Interviewer: The target is a nucleotidyl transferase AbiEii/AbiGii toxin family protein from Bacillota, possibly a single domain of it.

Target sequence: MKVQSIERTLADKIFAICDYYLQDNITRHSRHLYDIYKLLPLVPLDDTFKNLILEVRNIRATSPICPSANPNISISKLLRQIVEKQSYKTDYDTLTIGLLDEKIPYNTAITALLEIIKSNIFE

Starting nanobody, numbered sequentially: QVQLVESGGGLVQPRGSLRLSCAASGFVSDILLISWYRQAPGKEREMVSTIVFEFDSPNYSDSVKGRFTISRDNAKNTVYLHMNSLKPEDTAVYYCNALGLRQDPWGQGTQVTVSS

Predicted starting complex, target first:
């Protein structure tokens, strides 16, 4: 039995928050920000992960509900927009924070997105 | 703790210009981004512009794109909103807000009035 790796899970969640953002479907999905924050320290942002991102993008590109997988779309640009517009903040502060055992505020969770943007790993 | 103080509002004619300032003090190293919001009488507060400090990356609402410019002076811990080609519909109280690691402070607001 194959178990999805931590690395694949991180990549999938990055594409997912971009997809929800593109579809204006934010409600109840800000938990992904917390998950990305918790997963990022466990994943080396190296060439192996970059190759996995390409594989994940290719798989997701076959799905009509995964617009962020389109190779003409910049994941870094979408993540910048998500941060700049604070697109997930209200949902996170009203729904997600109450579900967490460890109360990680929105402001802390988005630092993971800033690190991913700076790494340029999704480009 | 971070404190924000807006200034630069006033009365201006249509097609005129103003520069708003948002001066930050306290633990300013905690600030991740600063946003300008505005609220016209009887309207909901709306985001106007944001600058993310790490990439110096500005963003603008569609209603102000091309007319307003956000900029930062790191030496003065101040963010500016340069407003050009002002219209009566830009009349509002303008607020700055910071998203910091520990808090999200708001300034007190500064009135901008564009009258014919």

Designer: All the structures and outcomes here are computed predictions, not measurements.

Interviewer: What happens when the binder takes L33F and L99R?

Designer: L33 in CDR1 grazes the target's V83 and Q86, while L99 in CDR3 rests against its Q86, K89, Y106 and N107. Computed binding falls sharply, and the mutant has no reliable placement. Arginine may be repelled by K89, or phenylalanine may crowd its surroundings.

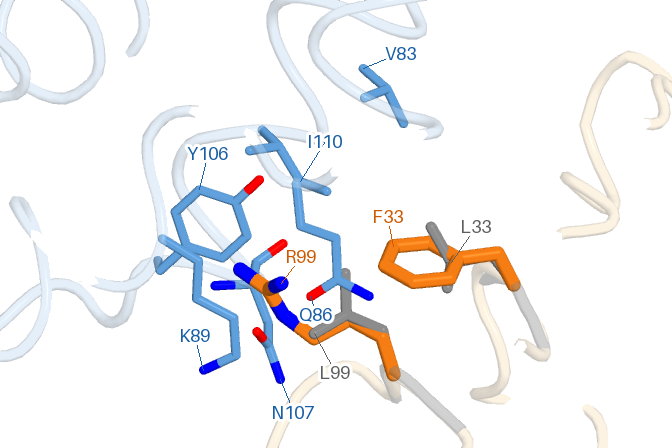
L99R and L33F overlaid on the parent pose near V83, Q86, K89 and Y106, with old side chains gray, new ones orange and target residues blue. Each close-up shows one of several predicted models, with close polar atoms joined by dashes; the discussion ignores those that don't recur across predictions.

Interviewer: And L99W with Q103L?

Designer: L99 has those same partners, and Q103 in CDR3 just brushes the target's N107. This mutant ranks far lower, with its position unresolved. Tryptophan could be too bulky, though Q103L may contribute.

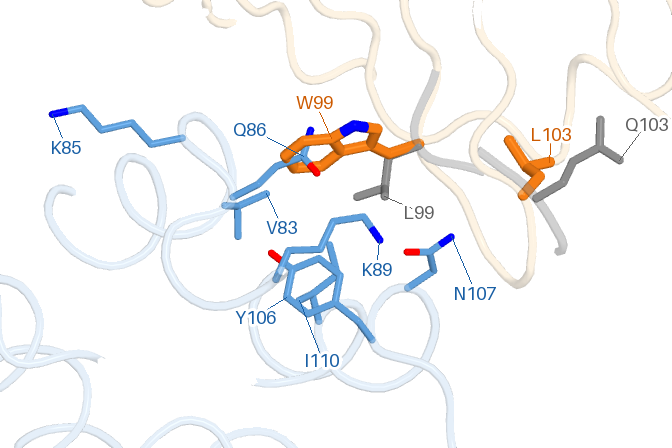
L99W and Q103L overlaid on the parent pose near Q86, K89, Y106 and N107.

Interviewer: What about T50N and E54D in CDR2?

Designer: T50 lies against the target's E84 and hydrogen-bonds to its backbone; E54 forms a salt bridge with the target's K118. The modelled interaction gets much weaker, and no dependable complex emerges. Asparagine may fit differently, or the shorter aspartate may struggle to reach K118.

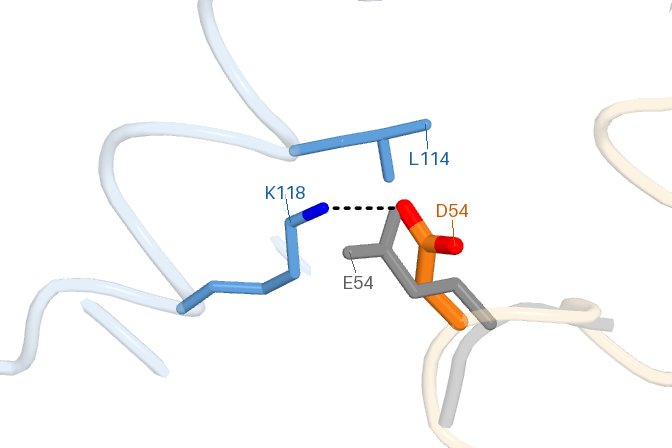
E54D beside the target's L114 and K118.

Interviewer: How does L33A do alone?

Designer: L33 makes only glancing contact with the target's V83 and Q86. Computed binding drops steeply, leaving the docking uncertain. Such light contacts hardly explain that, so leucine may support the binder's own loop shape.

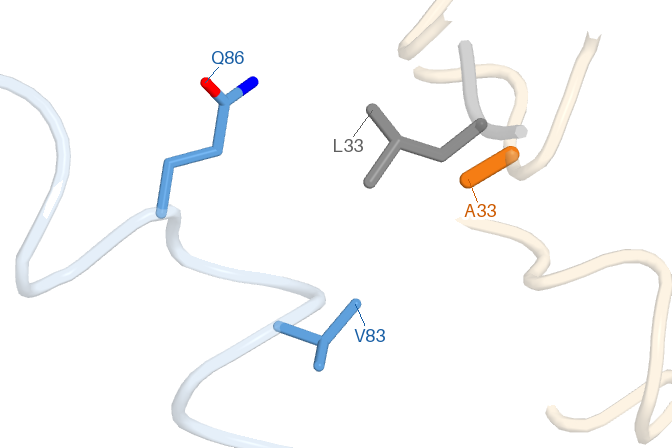
L33A beside the target's V83 and Q86.

Interviewer: What do F55L and D104E do?

Designer: F55 in CDR2 sits against the target's R80, L114 and I117. D104 in CDR3 makes a salt bridge to its K89 and a hydrogen bond to its N107. The mutant ranks higher and becomes the parent sequence. Both new residues keep those contacts. Leucine may fit the hydrophobic patch better, or glutamate may reach its partners more easily.

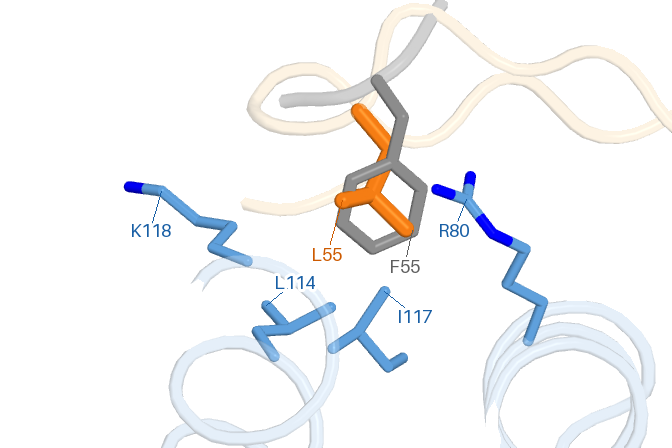
F55L among the target's R80, L114, I117 and K118.

Interviewer: From there, what about L99T and E104N?

Designer: L99 now leans on the target's N107, and E104 bonds to K89 and N107. The modelled interaction weakens greatly, with no trustworthy arrangement. Threonine offers less hydrophobic surface and asparagine cannot form a salt bridge; either could matter.

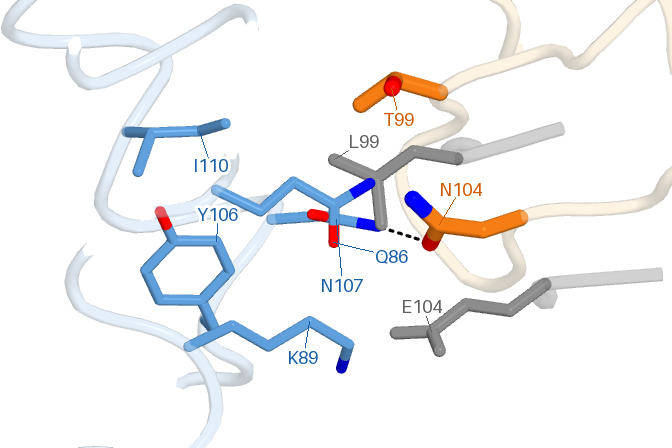
L99T and E104N near the target's Q86, K89, Y106 and N107.

Interviewer: And Q103N?

Designer: Q103 only skims the target's N107. Computed binding is essentially unchanged, so the parent sequence stays. Asparagine keeps that faint contact, suggesting the amide's length matters little.

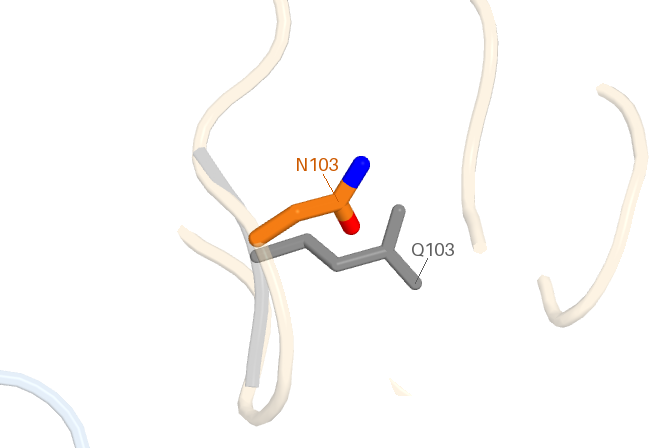
Q103N, with no target residue close enough to draw.

Interviewer: How do S57L and L101I fare?

Designer: S57 in CDR2 hydrogen-bonds to the target's E84, and L101 in CDR3 grazes its N107 and T111. The pair ranks far lower, and the binder's location becomes unclear. Leucine cannot replace serine's hydroxyl, but isoleucine's branching could also disturb CDR3.

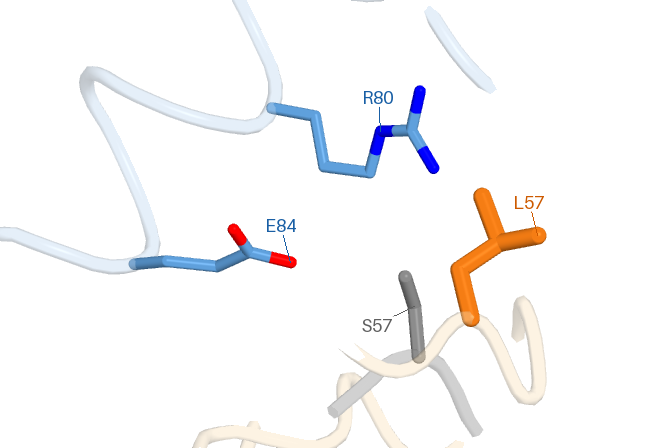
S57L beside the target's R80 and E84.

Interviewer: What about Q103D with E104D?

Designer: Q103 brushes the target's N107, while E104 bonds to both K89 and N107. Computed binding goes down. D103 still brushes N107, and D104 keeps the salt bridge but loses the hydrogen bond. Glutamate's reach may help here, although the added charge at 103 confounds the comparison.

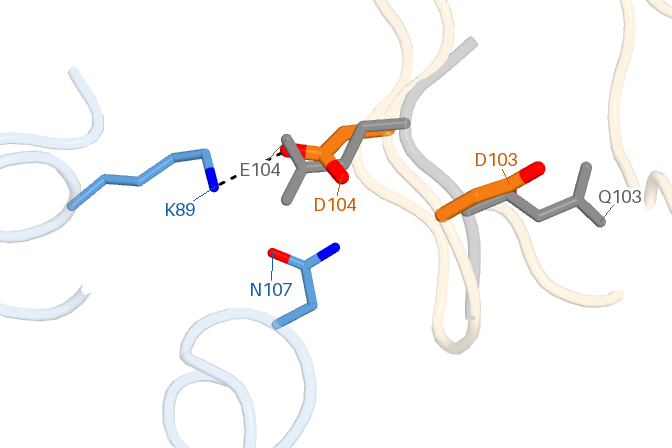
E104D and Q103D near the target's K89 and N107.

Interviewer: And N59Y in CDR2?

Designer: N59 rests against the target's E84 and hydrogen-bonds to it. The modelled interaction gets stronger, and this mutant becomes the parent sequence. Tyrosine lies across the target's E84 and K85, while the hydrogen bonds to E84 from binder positions 57 and 59 disappear. Broader contact with those long side chains probably outweighs the loss.

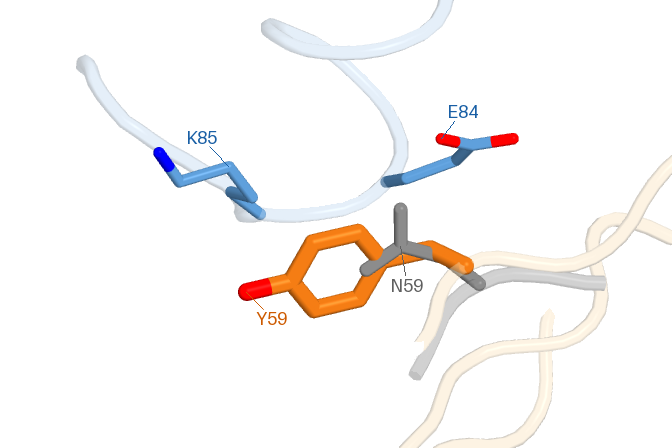
N59Y beside the target's E84 and K85.

Interviewer: What does G100P do in CDR3?

Designer: G100 hydrogen-bonds through its backbone to the target's N107. The mutant ranks much lower. That bond survives, but the binder's L99 loses contact with the target's K89. Proline's rigid ring may distort the loop.

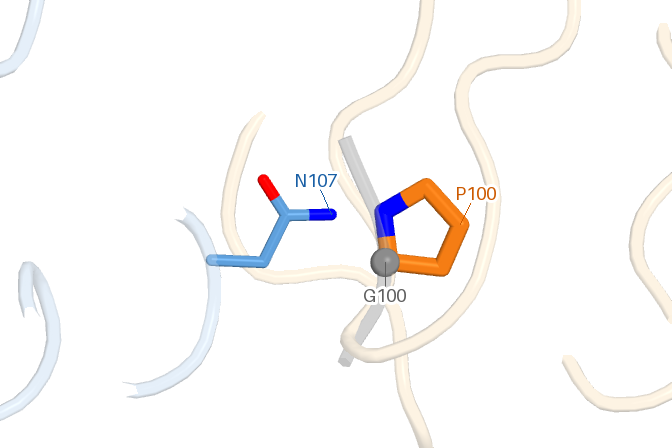
G100P beside the target's N107.

Interviewer: How about L33V?

Designer: L33 still lightly meets the target's V83 and Q86. Computed binding goes down a long way. Valine holds no consistent target contact, although the binder's M47 and L99 gain contact with Q86, and its V52 with V83. As with alanine, a smaller side chain may leave the loop poorly supported.

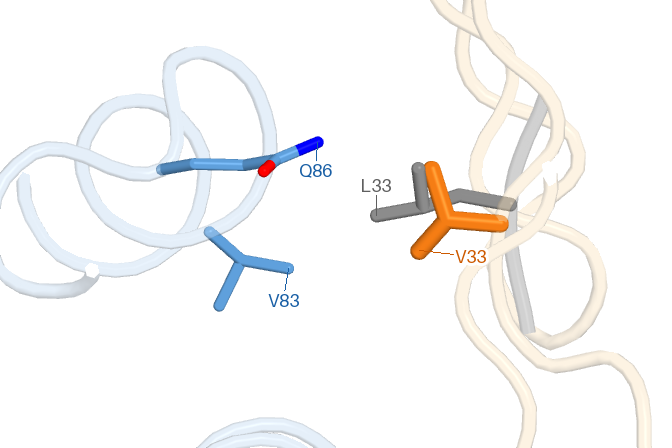
L33V beside the target's V83 and Q86.

Interviewer: And P58T together with G100A?

Designer: P58 in CDR2 grazes the target's E84, and G100 has its backbone bond to N107. This mutant ranks higher, giving a new parent sequence. T58 and A100 preserve those contacts. The binder's V52 settles against V83 and S57 regains its bond to E84, while E104 loses its hydrogen bond to N107. Removing proline may relax CDR2, or alanine may steady CDR3; their effects cannot be separated.

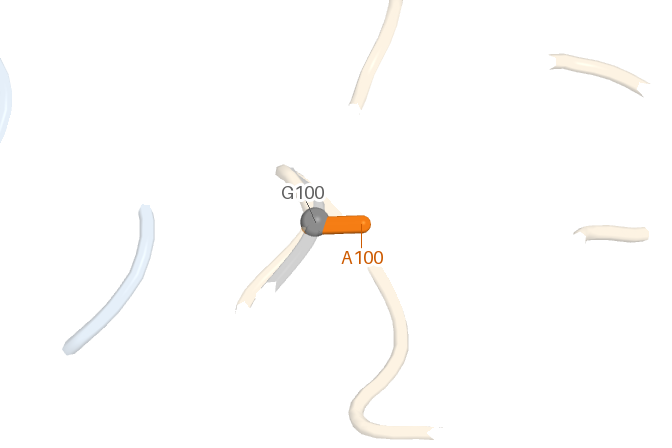
G100A, with no target residue close enough to draw.

Interviewer: What happens with T50A and L55Y?

Designer: T50 contacts the target's E84 and bonds to its backbone, and L55 nestles against its L114 and I117. The modelled interaction becomes far weaker, without a convincing placement. Alanine removes the hydroxyl, while tyrosine brings a bulky, polar-tipped ring to a hydrophobic patch. Either might be responsible.

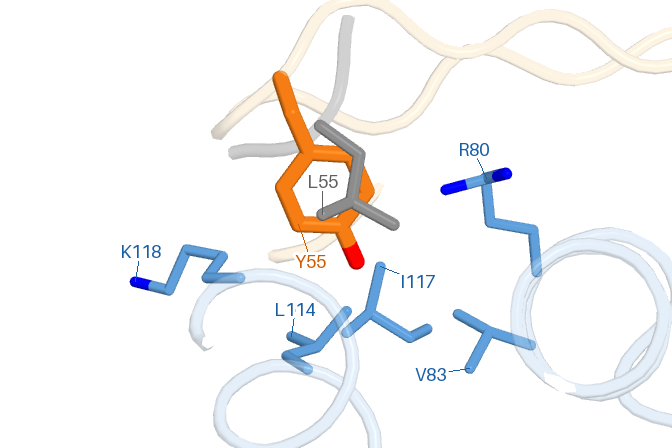
L55Y overlaid on the parent pose near the target's R80, L114 and I117.

Interviewer: And A100Y?

Designer: A100 makes the backbone bond to the target's N107. Computed binding falls heavily. The bond remains, so the contacts offer no explanation. Considering proline too, this position may need a small residue that leaves the loop undistorted.

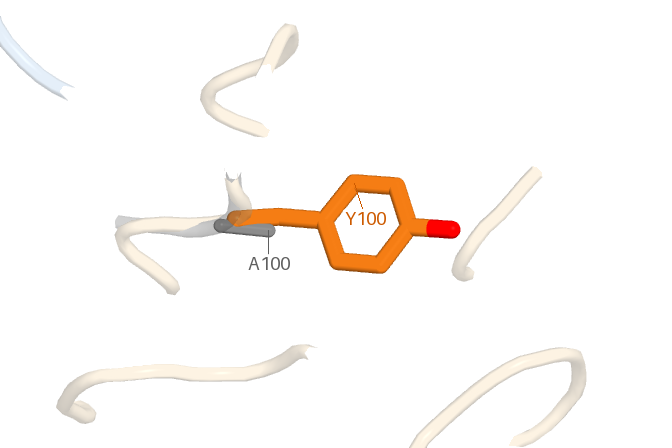
A100Y, with no target residue close enough to draw.

Interviewer: What about E54R and L101F?

Designer: E54 lies along the target's K118 in a salt bridge, and L101 skims its N107, T108 and T111. The mutant ranks far below the parent sequence. R54 only grazes K118, while F101 presses against T108. Replacing an attraction with like charges is a plausible cause, though phenylalanine may share the blame.

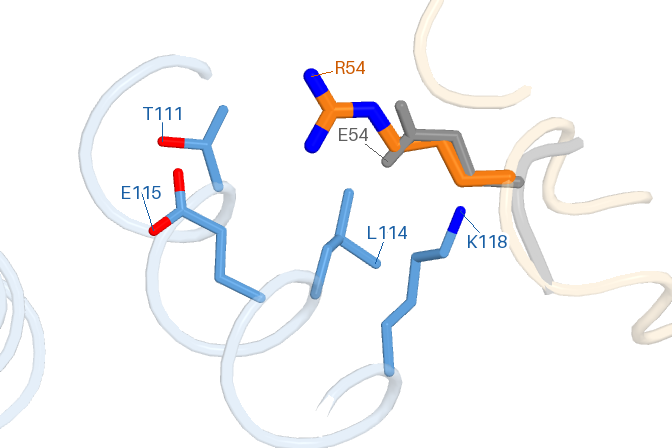
E54R near the target's T111, L114, E115 and K118.

Interviewer: How do V52I and L99I do?

Designer: V52 in CDR2 rests on the target's V83 and E84, and L99 on its Y106 and N107. The modelled interaction is much weaker, and the docking is unreliable. Both substitutions stay hydrophobic, so shape may matter, through extra bulk at 52 or shifted branching at 99.

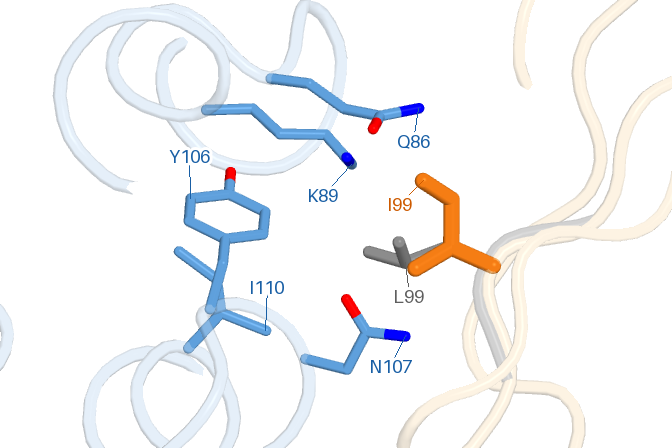
L99I overlaid on the parent pose near the target's Q86, K89, Y106 and N107.

Interviewer: And L32V in CDR1?

Designer: L32 sits against the target's T111. The ranking holds about level, and the parent sequence stays. Valine lightly brushes N107, I110, T111 and L114. The binder's S35 gains a hydrogen bond to the target's Q86, which M47 and L99 also contact, while E54 loses its close fit along K118. These shifts may cancel out.

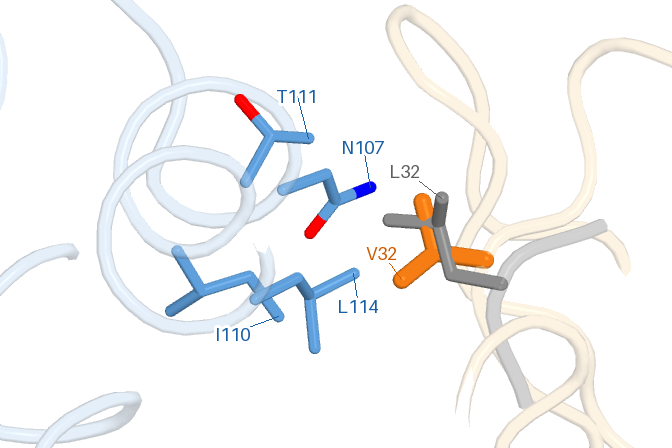
L32V among the target's N107, I110, T111 and L114.

Interviewer: Which design is best overall?

Designer: The one carrying F55L, P58T, N59Y, G100A and D104E. It ranks far above the start, with a confidently predicted interface.

Final sequence: QVQLVESGGGLVQPRGSLRLSCAASGFVSDILLISWYRQAPGKEREMVSTIVFELDSTYYSDSVKGRFTISRDNAKNTVYLHMNSLKPEDTAVYYCNALALRQEPWGQGTQVTVSS

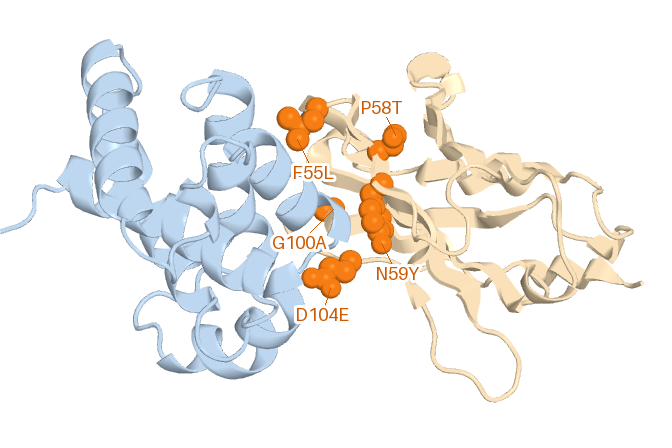
The final complex, with the target pale blue, the binder pale orange and side chains that differ from the start as orange spheres.

Interviewer: So what does this target want from a binder?

Designer: The predictions favor hydrophobic contact with its helices, plus acidic partners for two lysines: the binder's E54 for K118 and E104 for K89, although E104 also sits near the target's like-charged D93.

Around the target's V83, E84 and K85, they favor valine at binder position 52, small hydroxyl side chains at 50 and 57, and tyrosine at 59, with framework M47 against K85. Leucines suit 55, against the target's L114 and I117, and 99, against its Y106 and N107. A small residue at 100 supplies a backbone bond to N107. Binder positions 32 and 103 tolerate the conservative substitutions tried.

The clearest things to avoid are shrinking L33 and placing proline or tyrosine at 100. Replacing L99 or T50, or shortening or reversing the acidic side chains, also looks unfavorable in the predictions, but that evidence comes only from paired substitutions.